# Side-chain changes in a minibinder against a ribonuclease P protein

The target is the protein component of ribonuclease P, the enzyme that trims the 5′ end of precursor tRNA, from an unclassified member of Candidatus Peregrinibacteria. Its binding site combines helices and strands with a loop around S47, and mixes hydrophobic side chains with lysines and arginines. The binder is a 66-residue helical protein. All structures and outcomes here are computed, and only experiments could confirm them.

Target sequence: MLKKIHRLTTKEVKRVLGRNRQFATAFFLVKFLVNRQKFSRFSILVSAKLDNRATQRNLIRRRAYEAIRRNWDKLNSTTDAILIAKRQIIGISYAEIEKDILNLFDKLEKETGRKSEISNS

Starting binder sequence: QTRREREIEEIEKVYSEEIAETFEAVLDILDDGERERILAKAEPILAEYRDNGEAFLNRFFRLLLQ

Co-folded model of the target and the binder:
């Protein structure tokens, strides 16, 4: 499970919701802002409209957080990001969620940095 | 059918399933008092932004900062 310091509090979620940039992946609508922390923070939101069973919504959240945790070393941005699950996530394997999280990390990097020019020595 | 259920169904009908899902996902993180306040304002804001679901969501989300 992703550490608590890497998860957004409700207050932080409200701040991001009030003013943000966004993009979509196969399974998430992503709302984000660059932060002033030393690390990225995430929140996974899953509507009861997607699935009215709390156990299923919690499974989606746990899988997304686990994919983020396992691939933390591939995250090259420092953002506060809200991941809102899309209905296409229903019935999808952990491996497909993890693949999408890696794509999401790449998109966050593209939206927030210019890697080749920064790393020129 | 609750007020929450009616408002979510109306948002979906007017805009889309994605807009309705986004709205409800945010409602789910609020406490009961804040949720009640936001739901009380949903109908007037929906009337004002009837042709633009993203504008509706943005107006709603800015209320969370107040």
């Amino acid at each position: 499970m992703l550490k608590k310091i890497h998860r957004l509090t409700t207050k932080e979620v409200k701040r991001v919701l009030g003013r943000n940039r966004q993009f979509a992946t196969a399974f998430f609508l992503v709302k984000f802002l660059v932060n002033r922390q030393k690390f990225s923070r995430f929140s996974i939101l899953v509507s009861a409209k997607l699935d009215n069973r709390a156990t299923q919504r919690n499974l989606i959240r746990r899988r997304a957080y686990e994919a983020i945790r396992r691939n933390w070393d591939k995250l090259n941005s420092t953002t506060d990001a809200i991941l809102i699950a899309k209905r296409q996530i229903i019935g999808i394997s952990y491996a497909e969620i993890e693949k999408d999280i890696l794509n999401l990390f790449d998109k966050l990097e593209k939206e927030t940095g210019r890697k080749s020019e920064i790393s020129n020595s | 059918q609750t007020r929450r259920e009616r408002e979510i169904e109306e948002i979906e009908k007017v805009y889309s399933e994605e807009i309705a899902e986004t709205f409800e996902a945010v409602l789910d993180i609020l406490d009961d008092g804040e949720r009640e306040r936001i739901l009380a304002k949903a109908e007037p804001i929906l009337a004002e932004y009837r042709d633009n679901g993203e504008a509706f969501l943005n107006r709603f989300f800015r209320l969370l900062l107040q």

Helix 2 of the binder supplies most of the initial interface, with additional contacts from helices 1, 3 and 4. Each candidate is built from the running best, initially the starting binder, and compared with it. Changes always refer to binder residues.

## 1. E24A/A25I

In helix 2, E24 hydrogen-bonds to the target's S47 and K49 backbone and rests against A48, while A25 sits against S47. Predicted binding is greatly reduced, and no reliable complex emerges. Lost hydrogen bonds or crowding by the branched isoleucine could each be responsible.

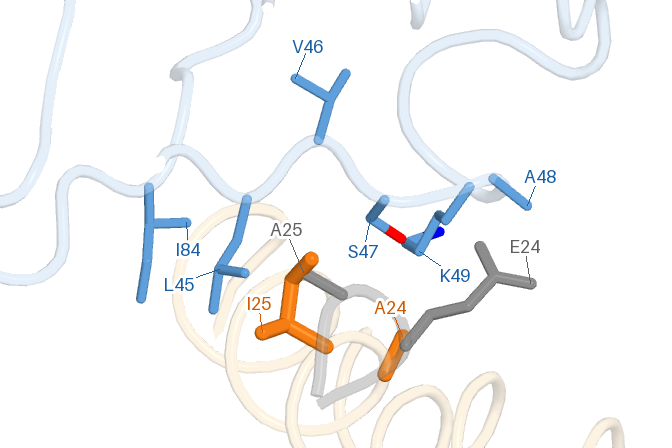
E24A and A25I near target S47, A48 and K49, with old side chains in gray, new ones in orange and target residues in blue. The close-ups each come from a single predicted structure, whose polar contacts are dashed; the discussion ignores those that don't recur across predictions.

## 2. V26I/I29L

These helix 2 residues make hydrophobic contacts, V26 with target L17 and I29 with target V13. The candidate underperforms badly in silico, and its placement is uncertain. Both changes preserve hydrophobicity, so this patch may be sensitive to shape.

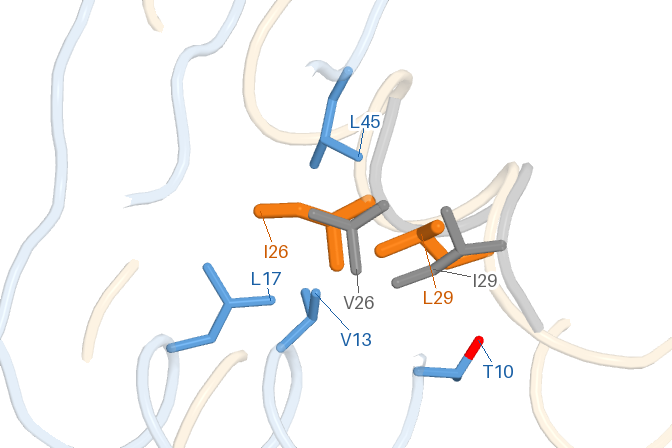
V26I and I29L beside target V13, L17 and L45.

## 3. E17R/V26S/L65M

Binder E17 forms a salt bridge with target R87, V26 touches L17, and L65 in helix 4 lies against G18. The combination is predicted to be harmful. R17 brings a positive charge close to R87, S26 only grazes L17 and L45, and M65 stays on G18. Repulsion and poorer hydrophobic packing probably outweigh new contacts from binder I8 and F61 to target K49 and K31, respectively.

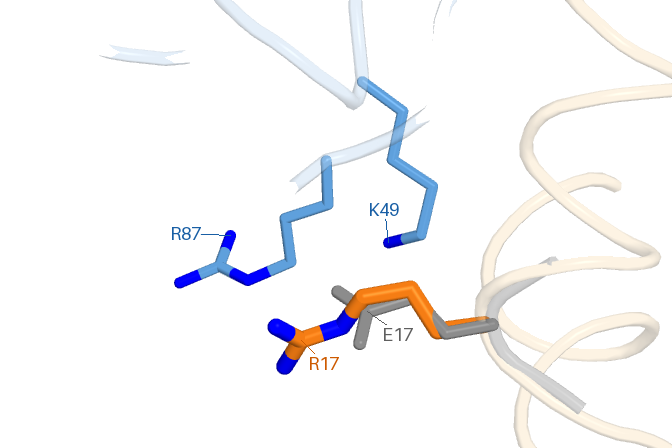
E17R with target K49 and R87.

## 4. A25S/V26I

A25 packs against target S47, and its neighbor V26 against L17. Predicted binding falls sharply, leaving no dependable model of the complex. Both candidates containing V26I fare badly, but the serine hydroxyl may also be poorly accommodated at position 25.

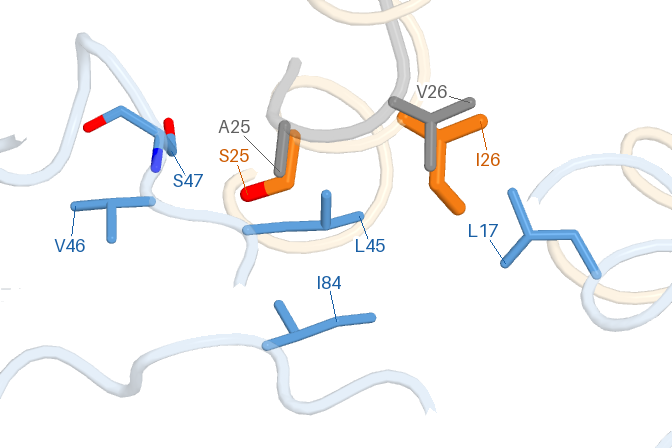
A25S and V26I near target L17, L45 and S47.

## 5. E12R/A25E

E12 in helix 1 is salt-bridged to target K49, and A25 contacts S47. This pair is predicted to be very harmful, with no trustworthy binding geometry. Arginine could repel the lysine, while glutamate may force a long, charged side chain into space suited to a methyl group.

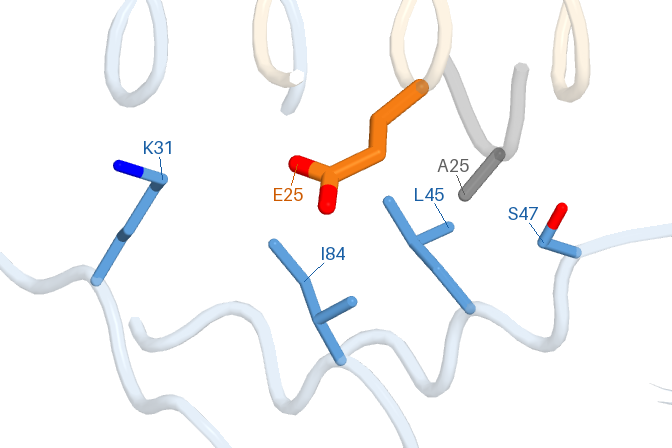
A25E among target K31, L45, S47 and I84.

## 6. E24D/F61G/R62Q

E24 hydrogen-bonds to the target loop at S47 and K49. In helix 4, F61 packs against target L17 and R62 just reaches G18. Predicted binding is improved, and the candidate becomes the running best.

D24 keeps the bond to S47, bonds to the backbone of A48 and packs against K49. Q62 hydrogen-bonds to the G18 backbone, while G61 makes only faint contact. Elsewhere, binder I8, T22 and E54 gain contacts with target K49, I84 and Q22, respectively, and E12 loses its packing on K49 but retains the salt bridge. A shorter acid and a smaller helix 4 face may let the binder seat better, although no single change can be credited.

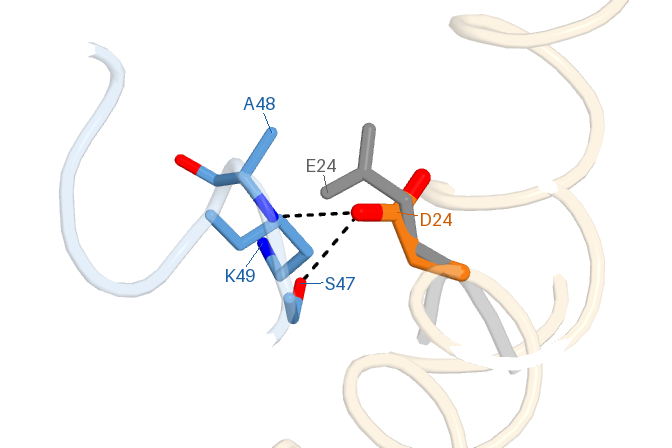
E24D at the target loop containing S47, A48 and K49.

## 7. A20P/V26H

A20 in helix 2 lightly brushes target K49, and V26 rests on L17. The candidate strongly underperforms in silico and cannot be positioned with confidence. Proline probably disturbs the main binding helix, and histidine is a bulky, polar partner for leucine.

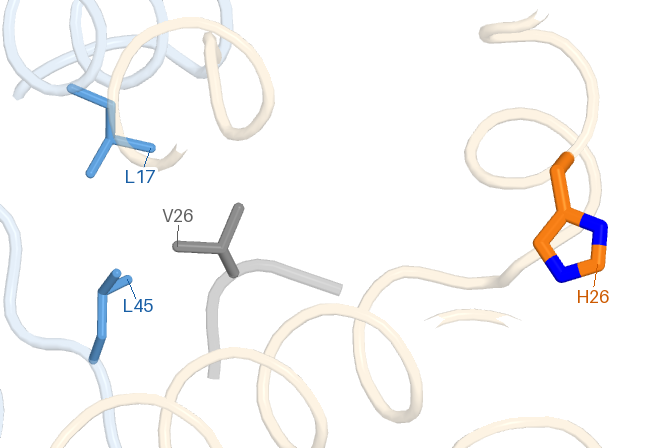
V26H near target L17 and L45, with the variant superimposed on the earlier design's pose.

## 8. E18D/A25L

Binder E18, in helix 2, lies against target L29, and A25 now touches both L45 and S47. Predicted binding is much reduced, with no credible complex to inspect. Leucine may be too large for position 25, and the shorter aspartate could lose the contact with L29.

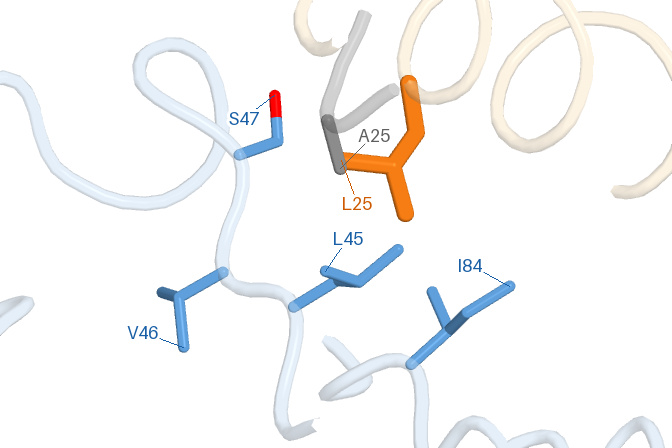
A25L beside target L45, S47 and I84.

## 9. E18D/I29K/Q62L

E18 contacts target L29, I29 contacts V13, and Q62 hydrogen-bonds to the G18 backbone. Together the changes are predicted to be severely harmful, and the binding mode is unresolved. Lysine would put a charge on a hydrophobic patch and leucine cannot replace the glutamine's hydrogen bond, so there are several plausible causes.

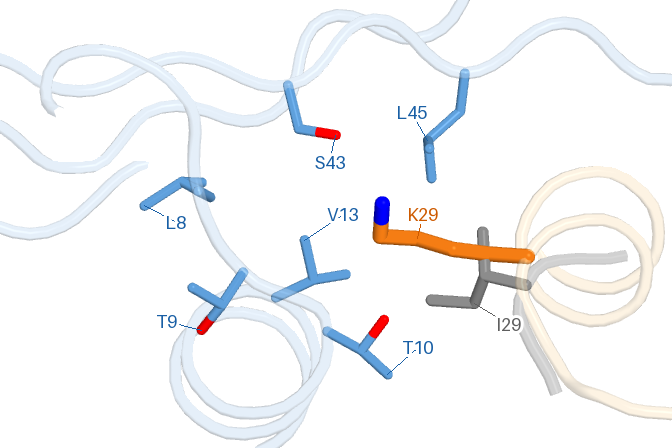
I29K near target T10, V13 and L45.

## 10. E12W/L64M

E12 pairs with target K49, while L64 in helix 4 packs against K14. A large drop in predicted binding follows, without a convincing bound arrangement. Tryptophan cannot form the salt bridge, which seems a likelier cause than the mild exchange of leucine for methionine, though the two are not separated.

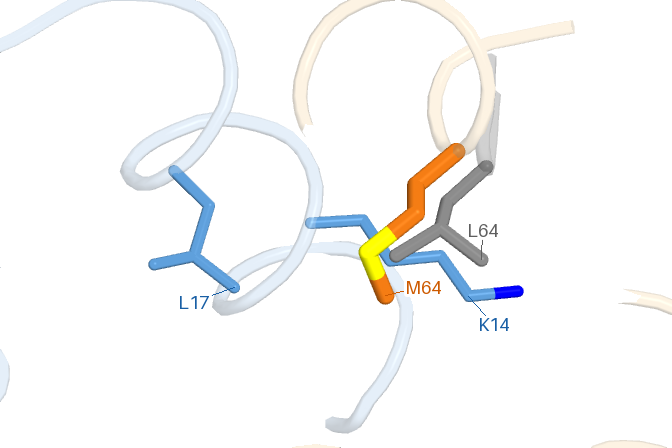
L64M next to target K14 and L17.

## 11. N58L/Q62H/L65I

In helix 4, N58 hydrogen-bonds to target N20, Q62 bonds to the G18 backbone, and L65 touches K14 and R15. Predicted binding is essentially unchanged, and the running best stays. L58 loses its hydrogen bond, H62 preserves the one to G18, and I65 packs against K14 alone. The N20 bond therefore appears dispensable, and histidine seems able to stand in for glutamine.

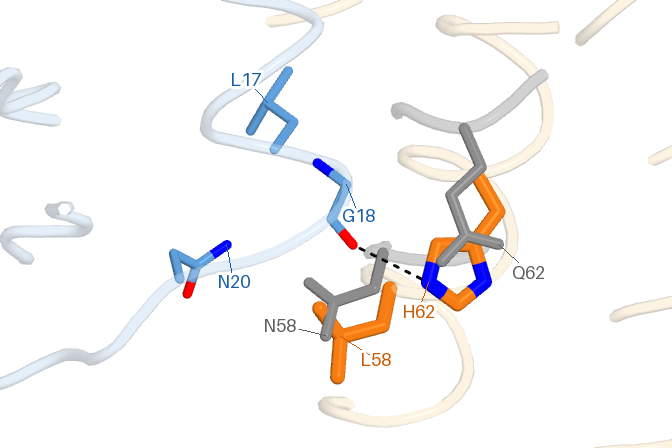
N58L and Q62H facing target L17, G18 and N20.

## 12. E17D/I29L/L64I

Binder E17 both packs and forms a salt bridge with target R87, while I29 touches V13 and L64 touches K14. The candidate underperforms in silico. D17 keeps the salt bridge without the packing, L29 reaches V13 and L45, and I64 remains on K14, while binder L65 loses R15. Small losses of fit may add up, but the contacts identify no clear cause.

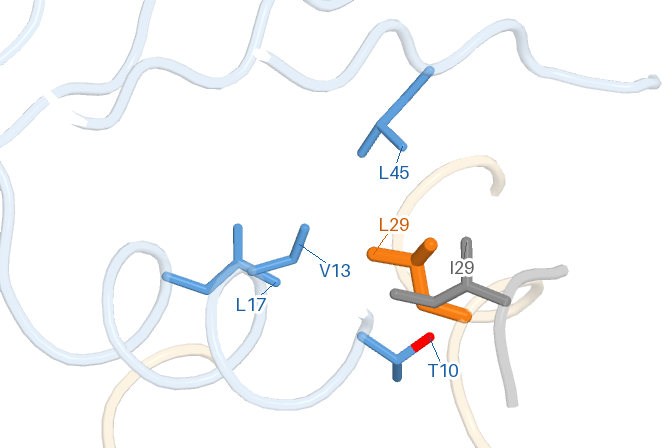
I29L among target T10, V13, L17 and L45.

## 13. A20I/A25Y

A20 makes marginal contact with target K49, and A25 fits against L45 and S47. These enlargements are predicted to be highly harmful and yield no reliable complex. A tyrosine ring probably cannot fit where alanine approaches the target so closely, although I20 may contribute.

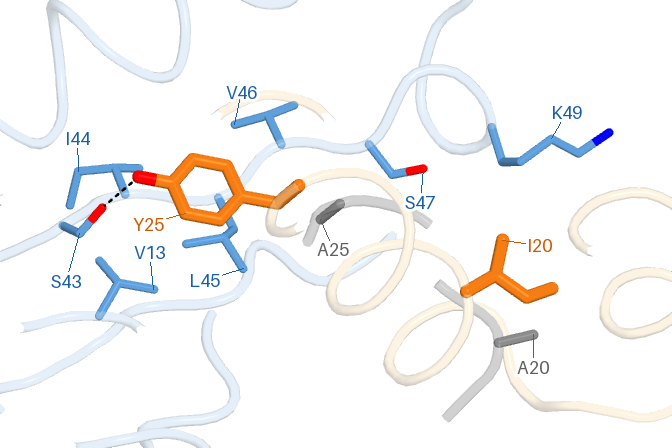
A20I and A25Y near target L45, S47 and K49.

## 14. T22E/L65A

T22 in helix 2 rests on target I84, and L65 on K14 and R15. The pair is predicted to be helpful and is carried forward in the new running best.

E22 packs against target L29, K31 and I84 and forms a salt bridge with K31. Glutamate plausibly suits this spot because its methylene groups cover hydrophobic surface while its carboxylate reaches the lysine. A65 only skims the target, binder I29 gains contacts with T10 and L45, and E54 loses Q22. The salt bridge is an attractive explanation, but trimming position 65 may also help.

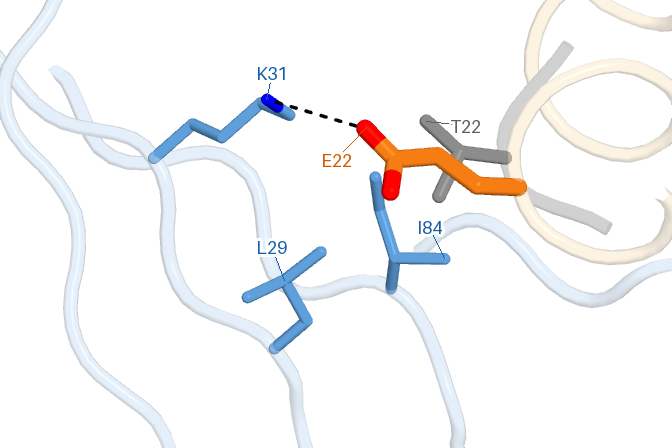
T22E with target L29, K31 and I84.

## 15. E12S/E21F/L64Q

E12 is salt-bridged to target K49. E21 in helix 2 pairs with R87 and packs against K49 and L50, while L64 by now scarcely touches K14 and L17. Predicted binding is reduced by a wide margin.

F21 packs against target S47, K49, L50 and R87, S12 hardly reaches K49, and Q64 remains peripheral. Binder D24 gains a bond to the K49 backbone, but A20 and I29 lose contacts. Aromatic packing apparently cannot compensate for the missing salt bridges.

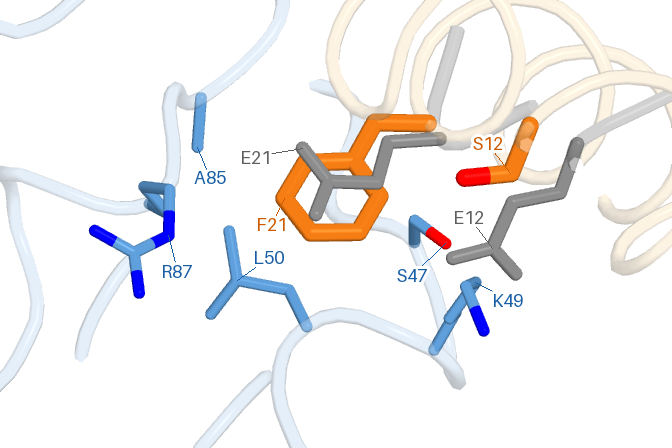
E12S and E21F near target S47, K49, L50 and R87.

## 16. E12D/A25F

E12 again starts paired with target K49, and A25 against L45 and S47. The candidate underperforms heavily in silico. D12 has no stable target contact, suggesting that charge needs sufficient reach. F25 lies against S47 and I84, while binder E21, E22 and D24 lose packing on L50, I84 and S47, respectively, as though the ring pushes helix 2 away.

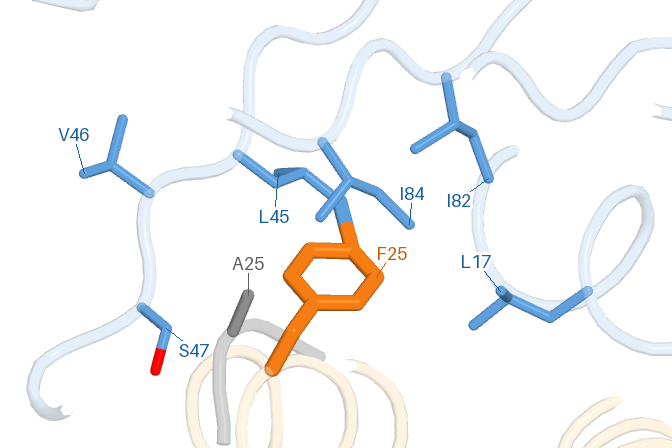
A25F among target L45, S47 and I84.

## 17. E12P/E21S

These glutamates form salt bridges with the target, E12 with K49 and E21 with R87. Replacing both is predicted to be harmful. P12 makes no lasting contact and S21 only grazes S47. Binder D24 trades its S47 hydrogen bond for a salt bridge with K49, D28 bonds to the A48 backbone, and I8 and A20 lose K49. This rearrangement seems to offer only partial compensation.

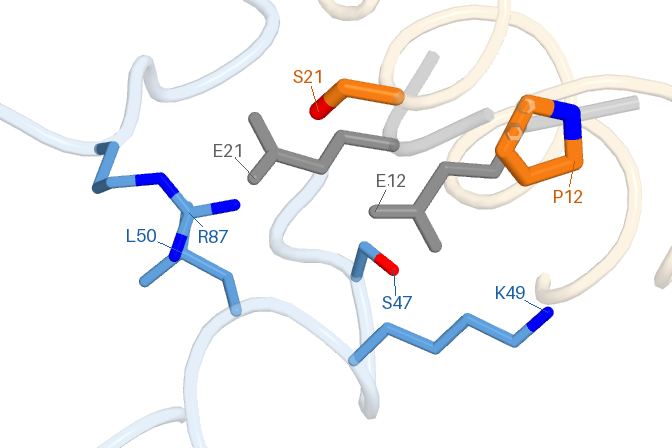
E12P and E21S near target S47, K49, L50 and R87.

## 18. I11V/A40P

Neither I11 in helix 1 nor A40 in helix 3 touches the target consistently. The candidate outperforms the running best in silico and replaces it. V11 and P40 also lack stable target contacts, and binder I29 loses its contact with T10. The contacts do not explain the gain, which might arise within the binder's own fold.

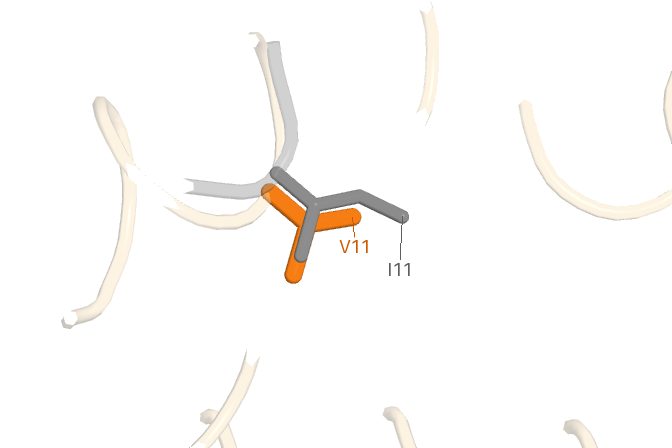
I11V, with no target residue close enough to be drawn.

## The final design and what the target favors

Candidate 18 is the overall best, carrying I11V/T22E/E24D/A40P/F61G/R62Q/L65A. Its predicted binding is far better than that of the starting binder, and its interface is modelled with confidence.

Final binder sequence: QTRREREIEEVEKVYSEEIAEEFDAVLDILDDGERERILPKAEPILAEYRDNGEAFLNRFGQLLAQ

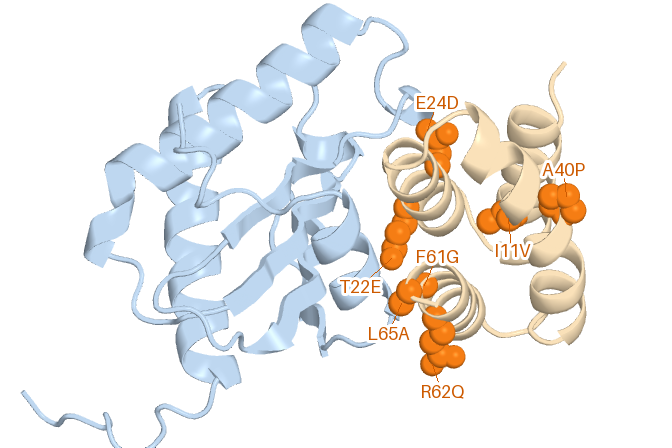
The final complex, with the target in pale blue, the binder in pale orange and side chains that differ from the start as orange spheres.

The predictions favor acidic side chains facing the target's basic residues: binder E12 for K49, E17 and E21 for R87, E22 for K31, and E34 for K14, though E34 is never varied. Length appears to matter too, with glutamate preferred at 12 and 17 and aspartate at 24 fitting the loop at target S47 and A48.

Between these polar contacts, the models favor alanine at binder position 25 against target S47, valine at 26 against L17, and isoleucine at 29 against V13 and L45. Helix 4 accommodates small residues at 61 and 65, with glutamine or histidine at 62 beside target G18.

Because changes always come in groups, these preferences remain inferences. The predictions argue most consistently against enlarging binder A25, replacing E12 or E21, reshaping V26 or I29, and placing positive charge opposite target K49 or R87.